# Nanobody variants against a DUF6993 domain

The target is a DUF6993 domain-containing protein from Micrococcaceae.

Target sequence: MATTSAVESTLKTLAAGNPKPDRETLRAALVSAGIPEANVEVSVSRTPTGLEVDAMEAAALAGESCVMGQIRDGGVVVTVLPVLATGKCFVGDSR

Starting nanobody, numbered sequentially along the chain: EVQLVESGGGVVQPGGSLRLSCVASRIVFDTSIFAWYRQTPGNQRDWLATIIGRDHADYADSVKGRFTVSRDNAKNTVYLQMNSLRPEDTALYYCRDLNNNYWGQGTLVTVSS

Predicted complex (target, then binder):
């Protein structure tokens, strides 16, 4: 899936430079890779205590699927999940 | 073949300014993500700044507010404007094409009185 490859390569590229890029850098990079801005969501996850950012997370909407990408400790994992009933890729309001 | 060539390094007094240039050849410049790094002898390269697309930039805390990365697509050039330079900024400065993992040869910046 072309979107999956674009998300994976983009996140690997960013993590090679800075292992913890900020959310707007993630968004800018995915848009620069050709993903429409309206289809990009960004979030973070935190350690079990909630005090530190554990991973940088991004998603790209592709049809009925969300291509989910995660940067943790400079490593990148990409998975494909169905789009949520809301039409979005992340639940709730990610601040 | 692909080349990144840094220039603009030199000797400058504390508080001074320099502008580094990185000229890219034979790569798809407009869509590449570029970064600047610096290195002192015996240490690993430190990430300083990344530029994405036309003007989105991200900076290391140590240089935020003093350094500005920019690009000129017509000239296939990435710039690093360095202001308020300190002796601690003395290093060999590299640009890198993050998409293709190409590095330049570096340009030396020395900040001393």
């Amino acid at each position: 899936m072309a979107t999956t490859s674009a998300v994976e390569s983009t996140l690997k590229t960013l993590a090679a430079g800075n292992p913890k890029p900020d959310r707007e850098t993630l968004r800018a990079a995915l848009v620069s890779a050709g993903i429409p801005e309206a289809n990009v969501e960004v979030s973070v996850s935190r350690t079990p205590t909630g005090l530190e950012v554990d991973a940088m997370e991004a998603a790209a909407l592709a049809g009925e699927s969300c291509v989910m990408g995660q940067i943790r400790d400079g490593g990148v994992v990409v998975t494909v999940l169905p789009v949520l009933a809301t039409g979005k890729c992340f639940v709730g309001d990610s601040r | 073949e692909v080349q990144l060539v840094e220039s603009g390094g030199g000797v400058v007094q504390p508080g001074g300014s320099l502008r580094l240039s990185c000229v890219a050849s034979r790569i798809v410049f407009d869509t590449s993500i570029f970064a600047w790094y610096r290195q002192t002898p015996g240490n690993q390269r430190d990430w300083l700044a990344t530029i994405i697309g036309r003007d989105h930039a991200d900076y290391a805390d140590s240089v935020k507010g003093r350094f500005t990365v920019s690009r000129d697509n017509a000239k296939n050039t990435v710039y690093l404007q360095m202001n308020s330079l300190r002796p601690e900024d003395t290093a060999l400065y590299y640009c890198r094409d993050l998409n293709n993992n190409y590095w330049g040869q570096g340009t030396l910046v020395t900040v001393s009185s």

All structures and binding effects described here are computed predictions, not laboratory measurements.

## 1. I33->V/I52->P

The predicted effect of I33->V/I52->P on binding is strongly detrimental. In the parent, I33 in CDR1 rests against target T13, and I52 in CDR2 covers target T25, A28 and A29. The mutant has no reliable docked position. Valine shortens the reach and proline constrains the backbone, so either swap could be responsible. The parent stays.

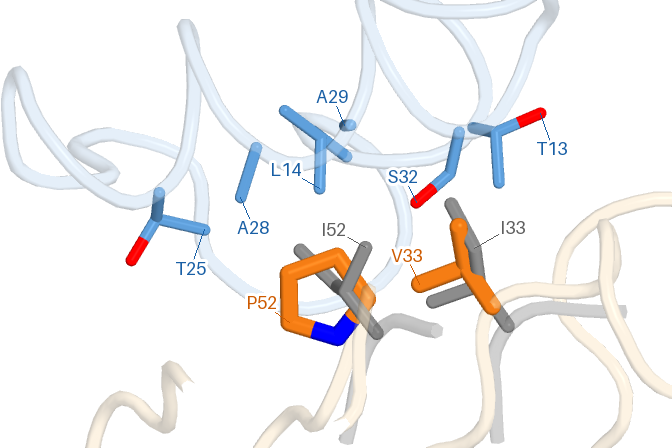
The I33->V/I52->P swaps near target T13, T25, A28 and A29, with old side chains gray, new ones orange and target residues blue. Each close-up shows one of several predicted models, with close polar atoms joined by dashes; the discussion ignores those that don't recur across predictions.

## 2. D30->R

The D30->R form of the binder is predicted to grip the target about as tightly as the parent. Neither side chain makes lasting contact with the target from this CDR1 position, which probably explains why reversing the charge matters so little. D30 is retained.

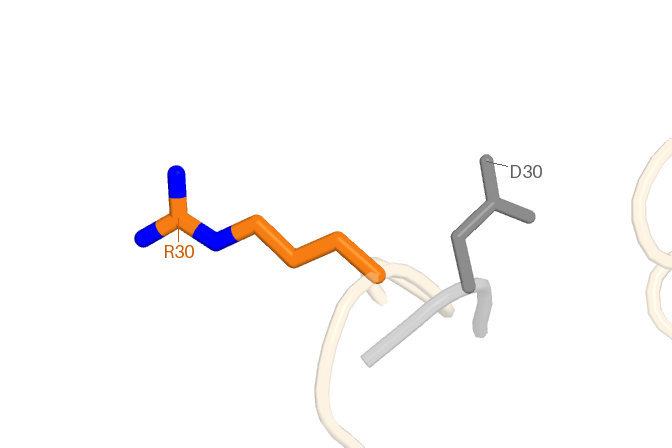
The D30->R swap, with no target residue near enough to draw.

## 3. I33->F/I52->Y

Put simply, I33->F/I52->Y is expected to make this binder stick far less tightly. Aromatic rings replace the isoleucines that meet target T13 and the T25/A28/A29 patch, and the complex can no longer be modelled with confidence. Crowding is plausible, though it cannot be assigned to either ring. Both swaps are dropped.

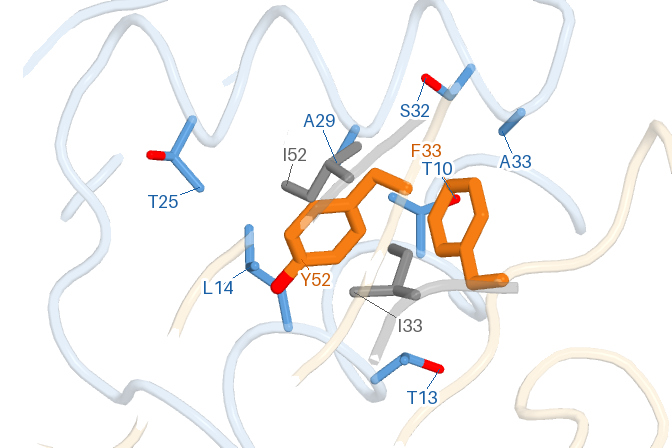
The I33->F/I52->Y swaps beside target T10, T13, L14, T25 and A29.

## 4. H56->R

H56->R has a severely detrimental effect on computed binding. The parent's H56, in CDR2, lies against target E24, T25 and A28 and hydrogen-bonds to T25. Arginine might seem suited to the acidic E24, but no dependable binding arrangement emerges. A long, flexible cation may be a poor substitute for a compact ring here. H56 stays.

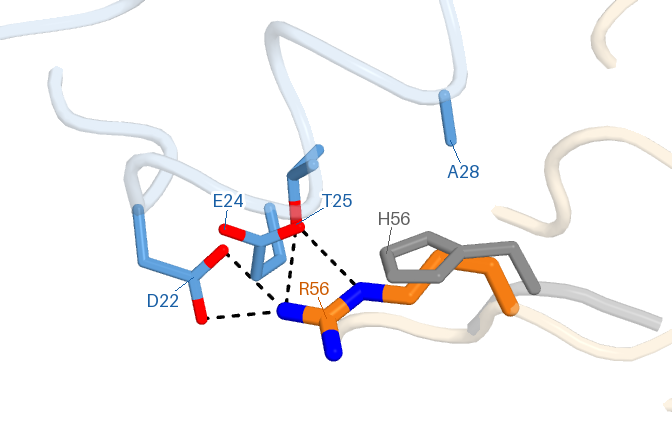
The H56->R swap next to target D22, E24, T25 and A28.

## 5. I52->Y/H56->L

The I52->Y/H56->L form is predicted to hold the target much less tightly. Both parent residues contact target T25 and A28, and the mutant's placement becomes uncertain. Leucine cannot make the histidine's hydrogen bond, while tyrosine adds considerable bulk. Y52 has now appeared in two poor mutants, which makes it suspect, but always with another swap. The parent is kept.

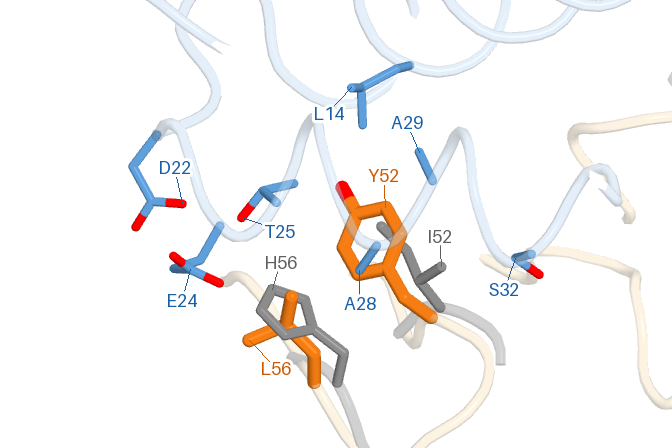
The I52->Y/H56->L swaps facing target E24, T25, A28 and A29.

## 6. I33->W

With I33->W, the binder is expected to stick much as before. Tryptophan keeps the contact with target T13 and extends to L14 and A29. There is evidently room for a large ring at binder position 33, although the contacts do not explain why broader coverage brings no gain. The swap is not adopted.

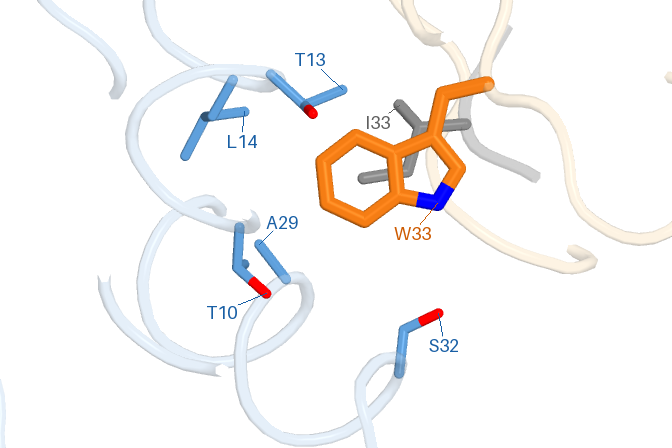
The I33->W swap among target T10, T13, L14, A29 and S32.

## 7. I33->F/H56->Y

The modelled effect of I33->F/H56->Y on binding is favorable. F33 reaches beyond target T13 to T10 and A29, spanning two helical segments. Y56 keeps the histidine's contacts with target E24, T25 and A28, and hydrogen-bonds to the backbone of T25 as well as its side chain. Binder I52 loses contact with target A28.

Wider nonpolar coverage and better polar anchoring could each contribute, and the credit cannot be divided. Since F33 is accommodated here, Y52 looks the likelier problem in mutant 3. This mutant becomes the parent.

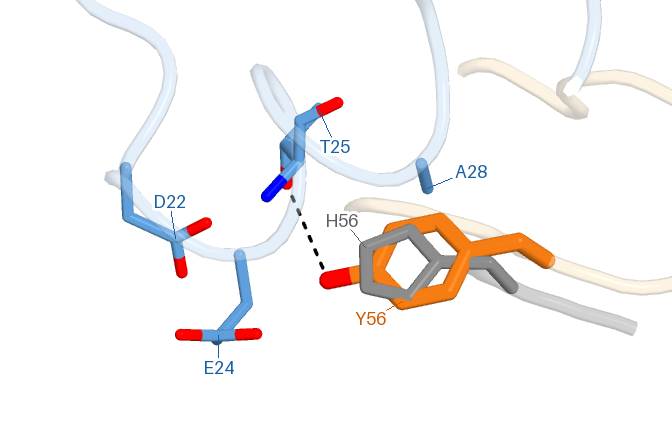
The H56->Y swap alongside target D22, E24, T25 and A28.

## 8. Y56->S

The Y56->S form has a weaker predicted grip on the target. Serine only grazes target A28, giving up the ring's packing and its hydrogen bonding to T25. Binder I52 picks up target T25 and binder D58 bonds to the backbone of target D22, but these gains do not compensate. A hydroxyl apparently needs the ring's reach to be useful here. Y56 stays.

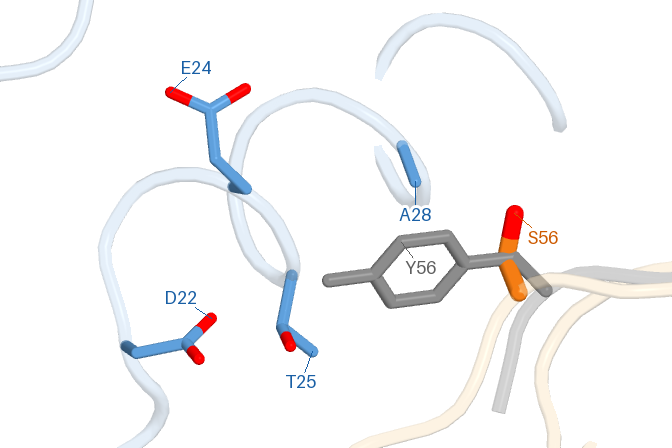
The Y56->S swap near target D22, E24, T25 and A28.

## 9. F33->P/Y56->L

In short, F33->P/Y56->L should make the binder stick far less tightly, according to the prediction. The swaps remove the ring over target T10, T13 and A29 and the ring anchored to T25, and no trustworthy complex results. Lost aromatic surface, lost hydrogen bonding or proline's effect on CDR1 could each be involved. Neither swap is kept.

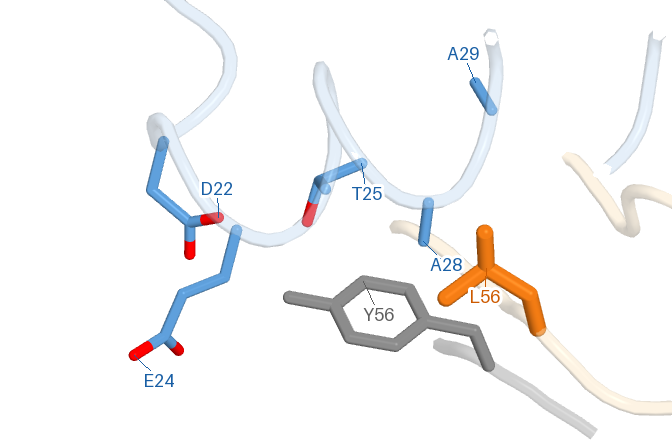
The Y56->L swap opposite target D22, E24, T25, A28 and A29.

## 10. Y56->W/D58->Y

The computed effect of Y56->W/D58->Y is a large loss of binding. In the parent, D58 in CDR2 hydrogen-bonds to target N18 and touches T25, close to the like-charged D22. Tyrosine removes that repulsion but puts a bulky ring against a polar loop, while tryptophan removes the hydroxyl of Y56. The mutant cannot be docked reliably, so these possibilities remain unresolved. The parent stands.

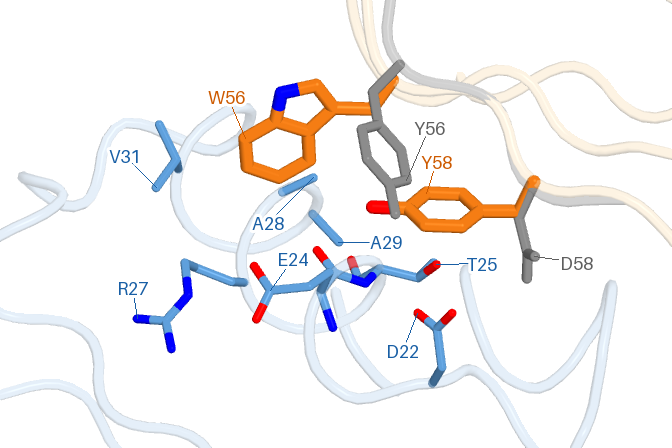
The Y56->W/D58->Y mutant laid onto the parent's pose, near target D22, E24, T25 and A28.

## 11. S32->T/D58->E

The S32->T/D58->E form is predicted to grip the target more tightly. Binder position 32, in CDR1, has no persistent target contact as either serine or threonine. E58 preserves the interactions with target N18 and T25 and adds a hydrogen bond to the backbone of D22, despite the nearby negative charge. Glutamate's extra methylene plausibly improves its reach, though an indirect contribution from T32 cannot be excluded. Both swaps enter the parent.

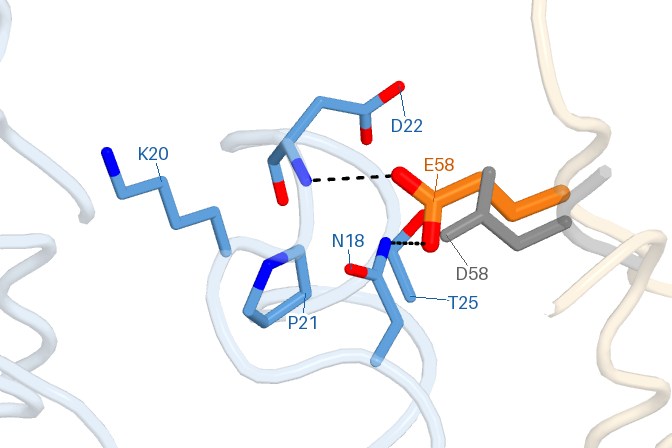
The D58->E swap beside target N18, K20, P21, D22 and T25.

## 12. I52->T

I52->T leaves the binder sticking about as well as before in the prediction. In the current parent, I52 touches target L14 and A29. Threonine keeps A29, loses L14 and hydrogen-bonds to target S32, which binder F33 and R54 now also contact. Meanwhile, Y56 loses its hydrogen bonding to target T25. The gains and losses seem to cancel, suggesting that a small, branched polar residue is tolerated. I52 is retained.

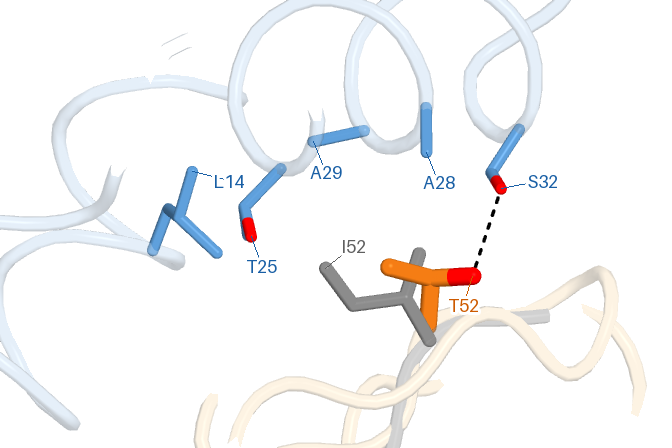
The I52->T swap among target L14, T25, A28, A29 and S32.

## 13. E58->S

The effect of E58->S on predicted binding is sharply detrimental. Serine loses the hydrogen bonds to target N18 and the D22 backbone and only brushes T25. Binder I52 also slips off target L14. Relieving the repulsion with target D22 appears to be worth much less than the bonds a longer carboxylate can make. E58 stays.

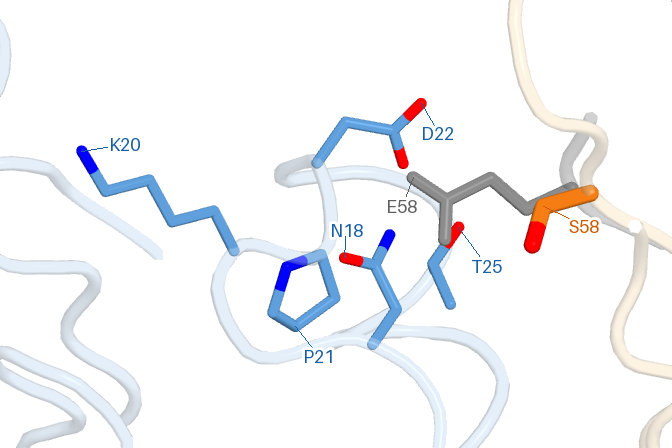
The E58->S swap facing target N18, K20, P21, D22 and T25.

## 14. F33->V

The F33->V form is expected to hold the target far more weakly. The parent's F33 covers target T10, T13, L14 and A29, and with valine the binder has no well-defined placement. This single swap shows that position 33 matters. Valine is probably too short for a site that accommodates isoleucine, phenylalanine and tryptophan, which may also help explain mutant 1. F33 is kept.

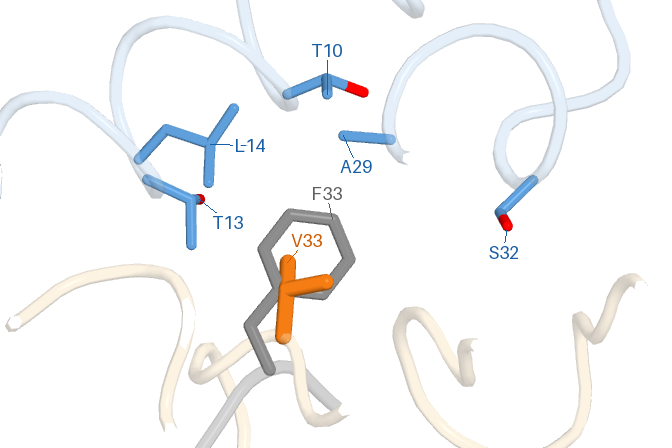
The F33->V swap near target T10, T13, L14, A29 and S32.

## 15. G53->S

Put simply, G53->S is predicted to make this binder stick more tightly. This CDR2 position makes no sustained target contact before or after, but other binder residues shift. F33 gains target S32, I52 trades target L14 for T25, and E58 gains a hydrogen bond to T25. Serine allows fewer backbone conformations than glycine, so it may steady the loop and act indirectly. The swap is carried forward.

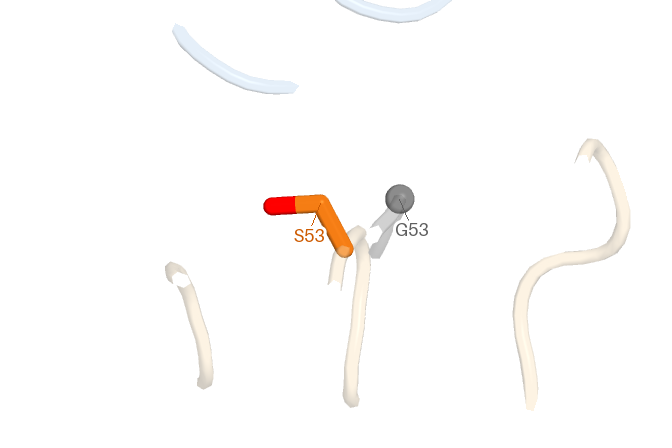
The G53->S swap, with no target residue close enough to be shown.

## 16. Y56->F/L98->I

The modelled effect of Y56->F/L98->I on binding is detrimental. F56 still lies against target E24, T25 and A28 but lacks the hydrogen bonds that Y56 makes to D22 and T25 in this parent. In CDR3, I98 keeps the leucine's contact with target G17 and adds T13 and A16. Elsewhere, binder F33 loses target S32, and framework W47 loses target G17. The missing hydroxyl is a plausible cause, but I98 may share responsibility. The parent is unchanged.

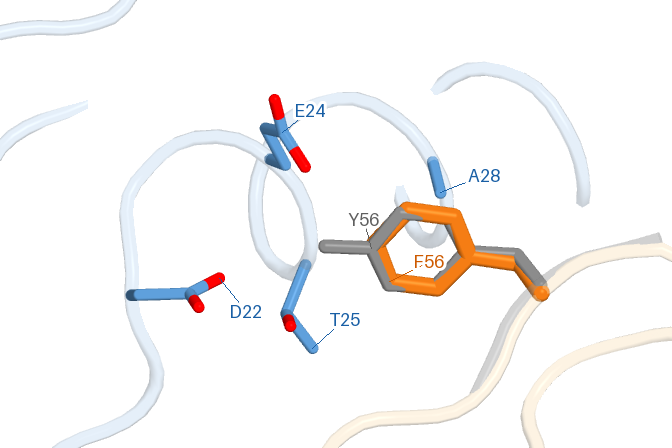
The Y56->F swap next to target D22, E24, T25 and A28.

## The resulting binder and what the target favors

The best design overall is mutant 15, carrying S32->T/I33->F/G53->S/H56->Y/D58->E. It is predicted to bind far better than the starting nanobody, with a confidently modelled interface.

Final sequence: EVQLVESGGGVVQPGGSLRLSCVASRIVFDTTFFAWYRQTPGNQRDWLATIISRDYAEYADSVKGRFTVSRDNAKNTVYLQMNSLRPEDTALYYCRDLNNNYWGQGTLVTVSS

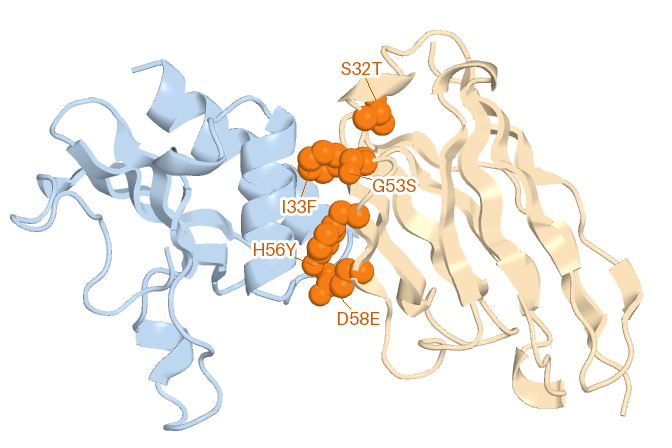
The final complex, with the target pale blue, the binder pale orange and side chains that differ from the start as orange spheres.

The predictions favor an interface carried by binder positions 33, 52, 56 and 58. Position 33 suits a sizeable hydrophobic side chain, with phenylalanine spanning target T10, T13, L14, A29 and S32. Position 52 suits a compact, branched residue, either isoleucine over target T25, A28 and A29 or, about equally, threonine.

At binder position 56, the preference is for a ring that can also hydrogen-bond: tyrosine covers target E24, T25 and A28 and bonds to D22 and T25. Position 58 favors a carboxylate with reach, and glutamate ends up touching target P21 and bonding to T25 and the D22 backbone. Serine at position 53 appears to help without touching the target.

Binder Y37, W47, R96 and L98 complete the interface around target A16, G17 and N18, with Y37 and R96 bonding to the backbone. Their preferences remain largely untested.

The predictions argue against valine at binder position 33, arginine or serine at 56, and serine at 58. Proline at 33 or 52, tyrosine at 52 or 58, and leucine, tryptophan or phenylalanine at 56 also warrant caution, though each fared poorly only alongside another swap. Overall, the modelled target favors well-fitted hydrophobic side chains against its helices, with polar groups long enough to reach T25 and the adjoining loop.